# A helical minibinder on a Rhodospirillum rubrum NUDIX hydrolase

The starting design is a 76-residue, three-helix minibinder set against a NUDIX hydrolase from Rhodospirillum rubrum. All structures and binding outcomes here come from computation, not experiment.

Target sequence: MISQPAGPAASRIGPAIRSRFIAVYPFARIDGEPRMLMLHRARGVFQGHWYMVTGTIEPGERAWRAAERELAEETGLIARALYSADFTDSFYNPADECIELVPAFLAVVDDDPPITLNHEADAFQWCDRAGVLALMPFAGHRRALADLWPTALDTPPAPWLRLLPKPAPGL

Starting design: EFTLEEKLEIYEDMFEETVKSDDKDYALKQLGVILIGADENINEQEKDPDTDLDLLKEKKKLFKEAQKKFDKVMAQ

Predicted structure:
Amino acid sequence: MISQPAGPAASRIGPAIRSRFIAVYPFARIDGEPRMLMLHRARGVFQGHWYMVTGTIEPGERAWRAAERELAEETGLIARALYSADFTDSFYNPADECIELVPAFLAVVDDDPPITLNHEADAFQWCDRAGVLALMPFAGHRRALADLWPTALDTPPAPWLRLLPKPAPGL
Amino acid sequence: EFTLEEKLEIYEDMFEETVKSDDKDYALKQLGVILIGADENINEQEKDPDTDLDLLKEKKKLFKEAQKKFDKVMAQ
């Protein structure tokens, strides 16, 4: 089914709303310390740069399912808990006359996990907070990660942000 | 109304402003979605047996040039 049937053109005012992409912040304890996974991208627009897990939502797919799928496909990681990161990047796209909305997700994974990269990245790095903020090219993501960091692994995010039903660590 | 070629032209215009701008974040988002769209269109045309291969070559050349400029802004 076409996801956006045409409405009456004369009655529409302003840009369309479009959400095609997701971002995932994978967190794990590495040697006992909280770290976030950064990928050195080998393909696509961000090739040659450090970035987080990202991807396109497939037709009929829920955004948070796309986050799980992309995490597994790009890194082999399985989230034991998945949350909305309480951040959606947004901007006006004049070329397509739309507002782009990119929801971000926090994925909590097992400690010291193995990584199996697919073709989308050629290196990875488990970064501390300072390292992530130094490598992350977008201010919105840097702000979201700086706010999220103290609670990502030690104190789970607010319960209404939880998307996967797996119990999160904590009380 | 915007074709892929028109989107790439918008990208070139925006590149000049991006190089001069303190608002790198906004400019990179705009350039990024245009490049993503161009890449998707090129991939679709590669699969279409009716595609004009000379025009596709020109689109690929423009895409590669735009990507190089994007990479410069990302690296500073």

The binder's F2, K7 and I10 gather around target loop residue A95, with K7 also pairing with target D96. On helix 2, K29 and V33 lie against the target strand carrying F91, while L35 and I36 touch target V45. Helix 3 brings F70, D71 and M74 to the patch formed by target V45, F46, H49 and P137.

## K29Q

With K29Q in helix 2, computed binding goes down. The lysine packs against target D89, F91 and F138 and forms a salt bridge with D89. Glutamine is shorter and neutral, so it may lose packing as well as charge pairing, but the variant cannot be placed reliably enough to tell. The start remains the working design.

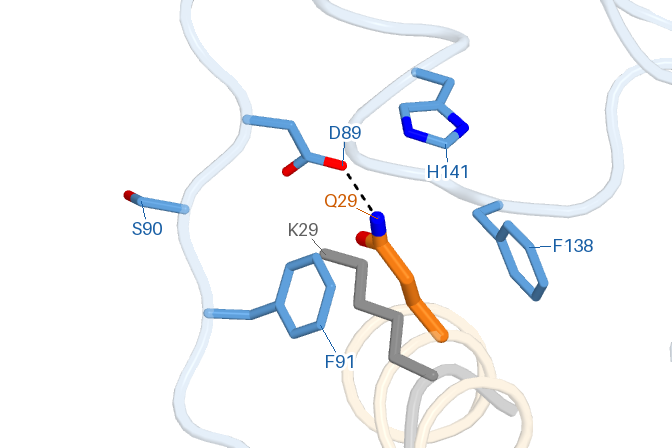
K29Q near target D89, F91 and F138, with the old side chain gray, the new one orange and target residues blue. In every panel, a dashed line is a polar contact in that particular model; the text follows the consensus of the predictions, so the two can differ.

## I36E

I36E, further along helix 2, is expected to reduce affinity. The isoleucine rests on target V45, and a carboxylate is probably a poor partner for that nonpolar surface. The variant's position is uncertain, and I36 stays.

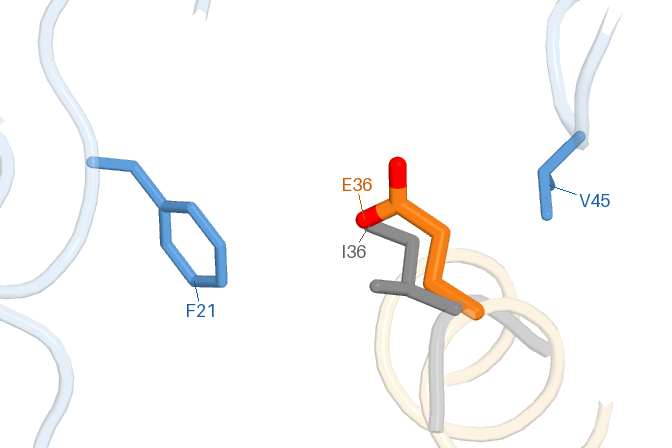
I36E beside target F21 and V45.

## D25L/Q30S

Computed binding falls with D25L/Q30S, both in helix 2. D25 only grazes target P137, F138 and A139, while Q30 hydrogen bonds to the backbone of target Y92. Serine may be too short to reach it, but without a dependable model or single mutations, neither change can be blamed. Both are dropped.

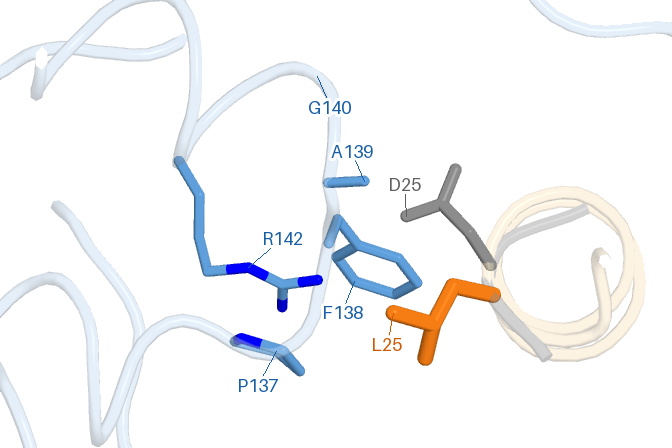
D25L near target P137, F138, A139 and R142.

## D25I/F70W/A75L

D25I/F70W/A75L is expected to reduce affinity. On helix 3, F70 lies against target V45 and F46, and A75 brushes target H49. Larger side chains could crowd this patch, and D25I also removes a charge. No clear binding mode emerges to separate these effects, and the set is discarded.

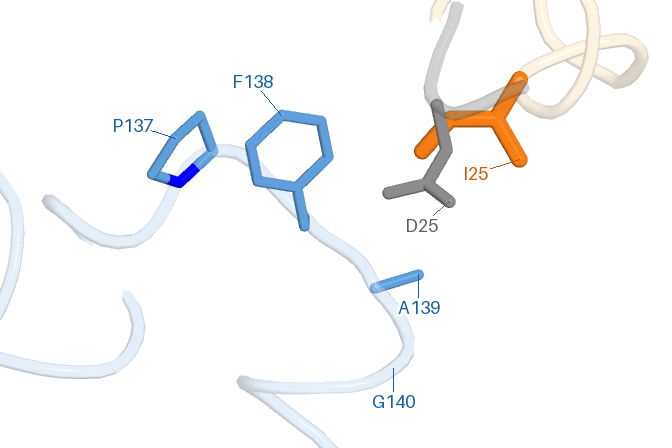
D25I near target P137, F138 and A139, with the variant laid onto the earlier design's pose.

## M74R

M74R in helix 3 sends computed binding down. Methionine fits against the rings of target F46, H49 and P137, which likely suit its flexible, nonpolar chain better than a charged guanidinium. Arginine's own contacts are unresolved, and M74 is retained.

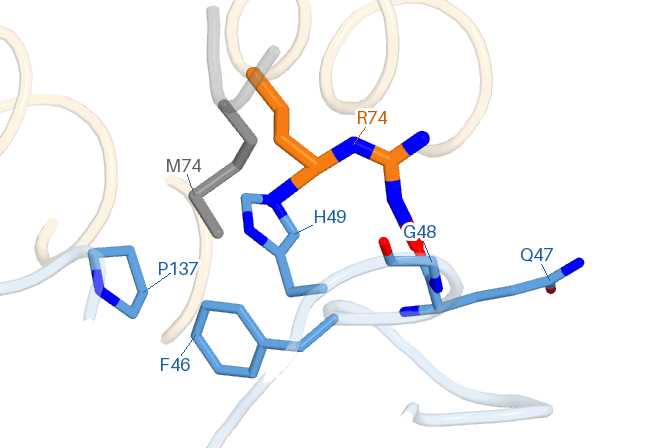
M74R beside target F46, H49 and P137.

## E1G/T18V

Computed binding goes up sharply with E1G/T18V. Neither the N-terminal residue nor position 18 in helix 1 holds a steady target contact, before or after. Elsewhere, the binder's Y11 gains packing on target A95, L28 on P137, and F70 on H49. Packing is lost between binder K29 and target D89, V33 and E100, and I34 and A95.

The effect looks indirect, perhaps through valine helping the helices settle together, though neither mutation is tested alone. This becomes the working design.

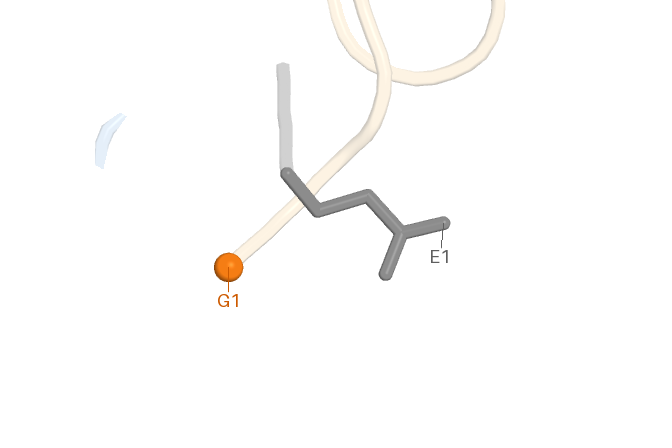
E1G, with no target residue close enough to be drawn.

## K29H

K29H leaves computed binding about level. In the working design, the lysine pairs with target D89, hydrogen bonds to the S90 backbone and packs on F91. Histidine keeps only the F91 contact, while binder Y11 picks up packing on target N93.

The salt bridge therefore seems dispensable here. A ring may cover F91 better than glutamine does, although K29Q was made in a different background. K29 stays.

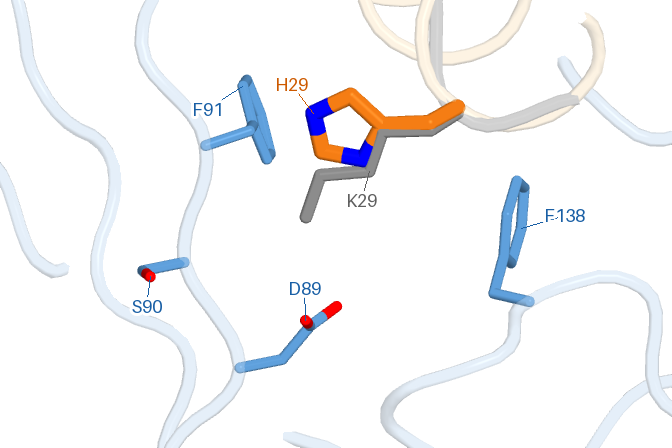
K29H next to target D89, S90, F91 and F138.

## F2Y

F2Y, in the N-terminal loop, is expected to enhance affinity. Both rings pack on target A95, so the contacts do not explain the gain. The added hydroxyl may simply suit a partly exposed position. Y2 joins the working design.

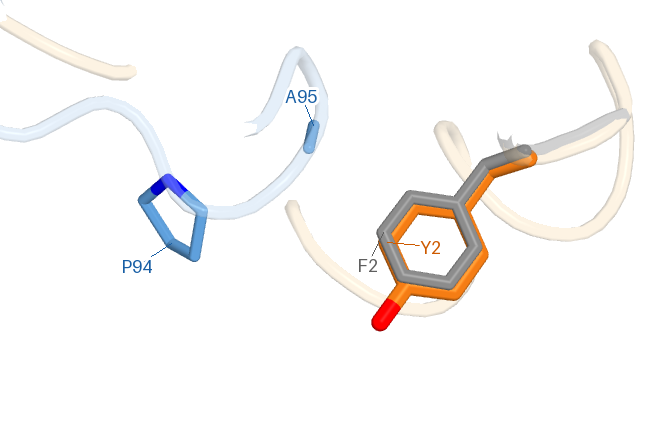
F2Y beside target P94 and A95.

## K29H/E65Q/K69Q

Computed binding is essentially unchanged by K29H/E65Q/K69Q. Histidine again keeps target F91 and gives up the hydrogen bond to the S90 backbone. Positions 65 and 69 on helix 3 have no lasting target contact, whether charged or neutral. None of these mutations is kept.

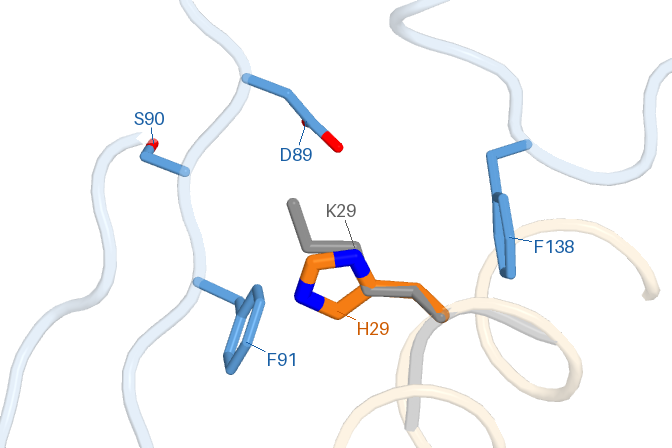
K29H with target D89, S90, F91 and F138.

## T3S/K29H

T3S/K29H is expected to leave affinity much as it is. Loop position 3 stays clear of the target with either side chain. H29 packs on target F91 without the S90 hydrogen bond, and binder Y11 gains packing on target N93. The working design is unchanged.

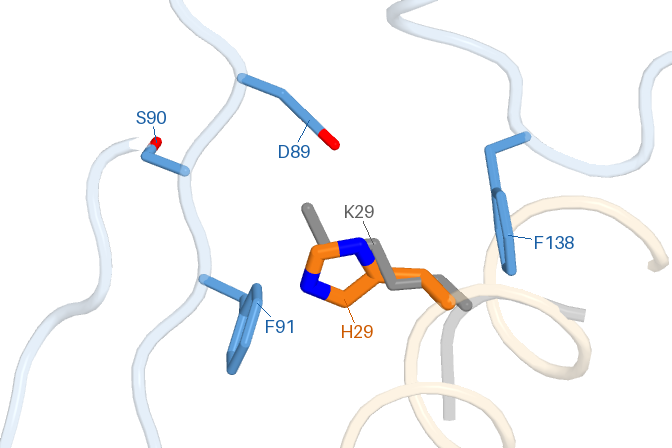
K29H alongside target S90 and F91, with D89 and F138 nearby.

## E17D/Q45M/E58K

With E17D/Q45M/E58K, one mutation in each helix, computed binding goes up. None of these positions steadily touches the target in either form. Binder Y11 gains packing on target N93, and I36 loses packing on target F46.

The same Y11 contact appears with K29H without a benefit, so it is an incomplete explanation. Changes in the binder's own packing or charge may contribute. All three mutations are carried forward.

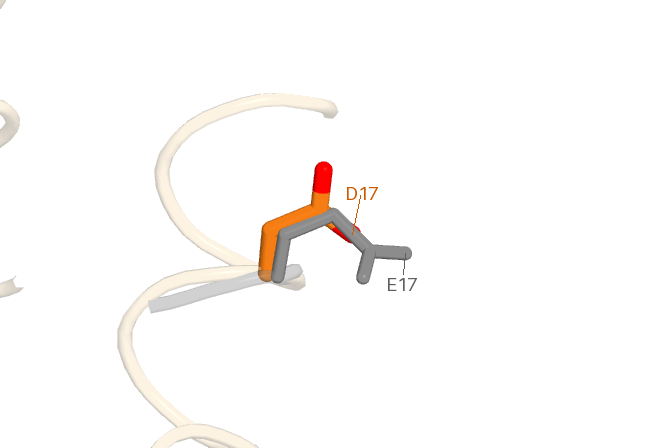
E17D, which has no target residue near enough to draw.

## Y2V/M14W

Y2V/M14W is expected to reduce affinity greatly. Y2 packs on target A95 and M14, in helix 1, on target P94, but neither replacement holds a contact. The binder shifts, taking I10 off target P94 and Y11 off N93.

Binder D25 gains contacts with target F138 and the A139 backbone, and K29 pairs with target D89, evidently without compensating. Valine may be too small, tryptophan too bulky, or both. The pair is dropped.

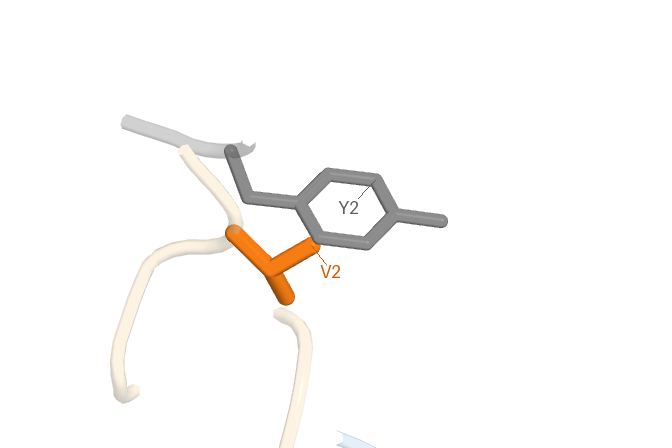
Y2V, with the old binder laid onto the new pose and no target residue close enough to be drawn.

## K29A/V33Y/F70P

Computed binding goes down steeply with K29A/V33Y/F70P. K29 contacts target S90 and F91, V33 sits on F91 and N93, and F70 now spans F46, H49, P137 and F138. Alanine removes reach, tyrosine adds bulk, and proline replaces an aromatic ring while tending to break a helix. Any could contribute, and the complex cannot be modelled convincingly. None is adopted.

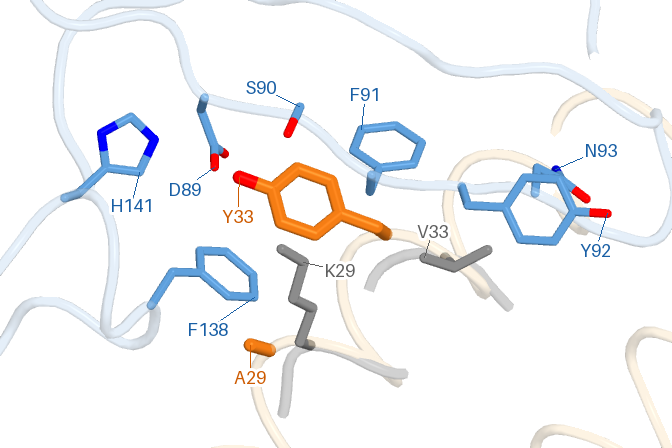
V33Y and K29A near target S90, F91 and N93, with the variant laid onto the earlier design's pose.

## D25R/D39T

D25R/D39T, both in helix 2, lowers computed binding. By now D25 packs on target A139 and forms a salt bridge with R142. Arginine keeps the packing but puts a positive charge beside R142, whereas position 39 touches target V45 with either residue. Repulsion is the likelier cause, though it is not isolated. Both aspartates stay.

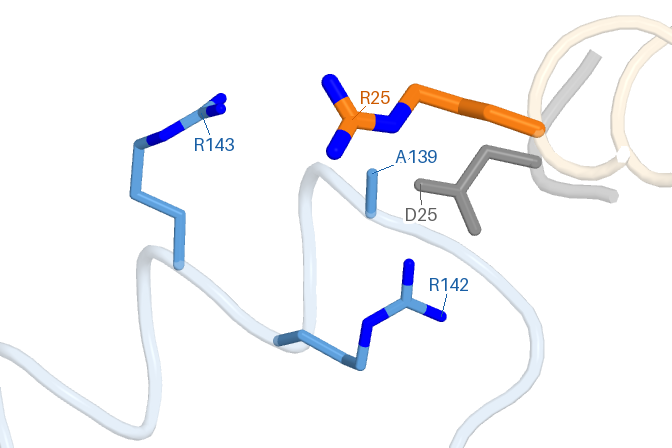
D25R near target A139, R142 and R143.

## E40R

E40R in helix 2 is expected to reduce affinity. The glutamate pairs with target R20 while lying near the like charge of target D96. Arginine reverses this, pairing with D96 and packing against the positive R20, and binder I36 regains target F46. Complementing R20 appears to matter more than complementing D96, and E40 is retained.

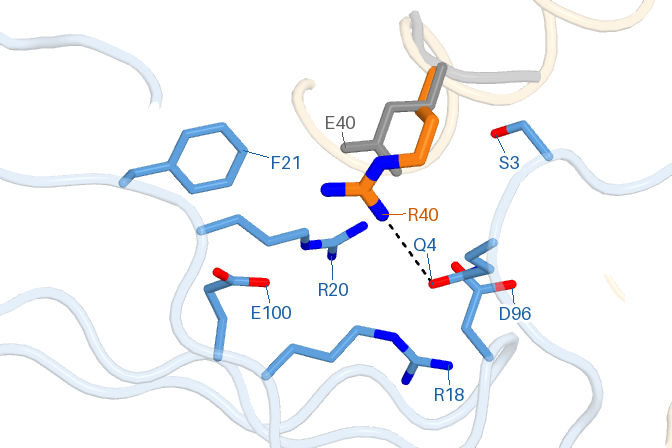
E40R among target R18, R20, F21 and D96.

## Y11F/L35A

Y11F/L35A brings a large drop in computed binding. Y11 in helix 1 hydrogen bonds to target N93 and packs on N93 and A95. Phenylalanine, lacking the hydroxyl, keeps only A95. On helix 2, alanine scarcely reaches target V45, where leucine packs.

The binder shifts, and K7 loses its packing on target A95. D25 trades its A139 packing and R142 salt bridge for contacts with F138 and the A139 backbone, while K29 pairs with target D89. Either mutation could drive this, and neither is kept.

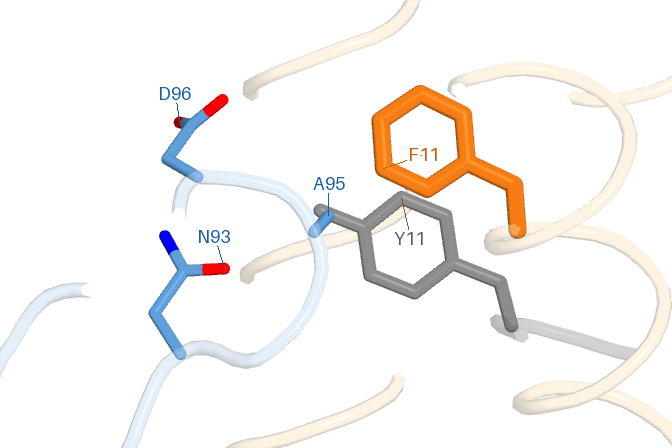
Y11F beside target N93, A95 and D96.

## E1G/F2Y/E17D/T18V/Q45M/E58K

The best design overall carries these six mutations. Its computed binding is far above that of the start, and its interface is predicted with confidence. Of the changed residues, only Y2 steadily touches the target.

Final design: GYTLEEKLEIYEDMFEDVVKSDDKDYALKQLGVILIGADENINEMEKDPDTDLDLLKKKKKLFKEAQKKFDKVMAQ

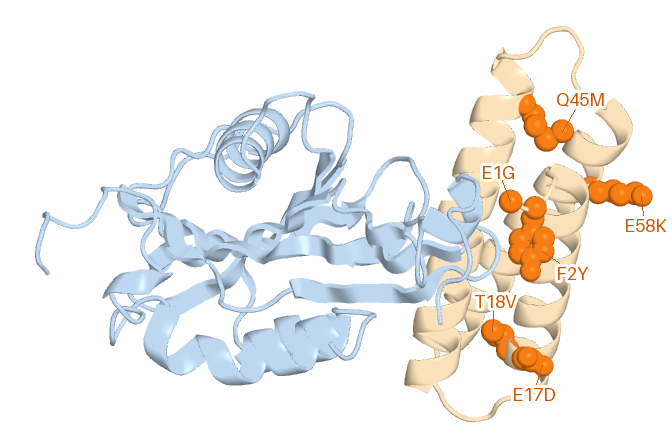
The final complex, with the target pale blue, the binder pale orange and side chains that differ from the start as orange spheres.

The predictions favor a binder that wraps the target's N93–D96 segment with tyrosines at 2 and 11, nonpolar I10 and M14, and K7 opposite D96. Target F91 is covered by V33, I36 and either lysine or histidine at 29. The patch of target V45, F46, H49, P137 and F138 appears to want hydrophobic partners, supplied by L28, L35, F70 and M74, with D71 hydrogen bonding to H49. Acidic residues at 25 and 40 complement target R142 and R20.

The models disfavor glutamine at 29, glutamate at 36, and arginine at 40 or 74. Arginine at 25 and major size changes at 2, 14, 33, 35 and 70 also look risky, as does losing the Y11 hydroxyl, though these are seen only in combinations. Positions away from the interface deserve attention too, since the largest predicted gain comes from mutations with no steady target contact.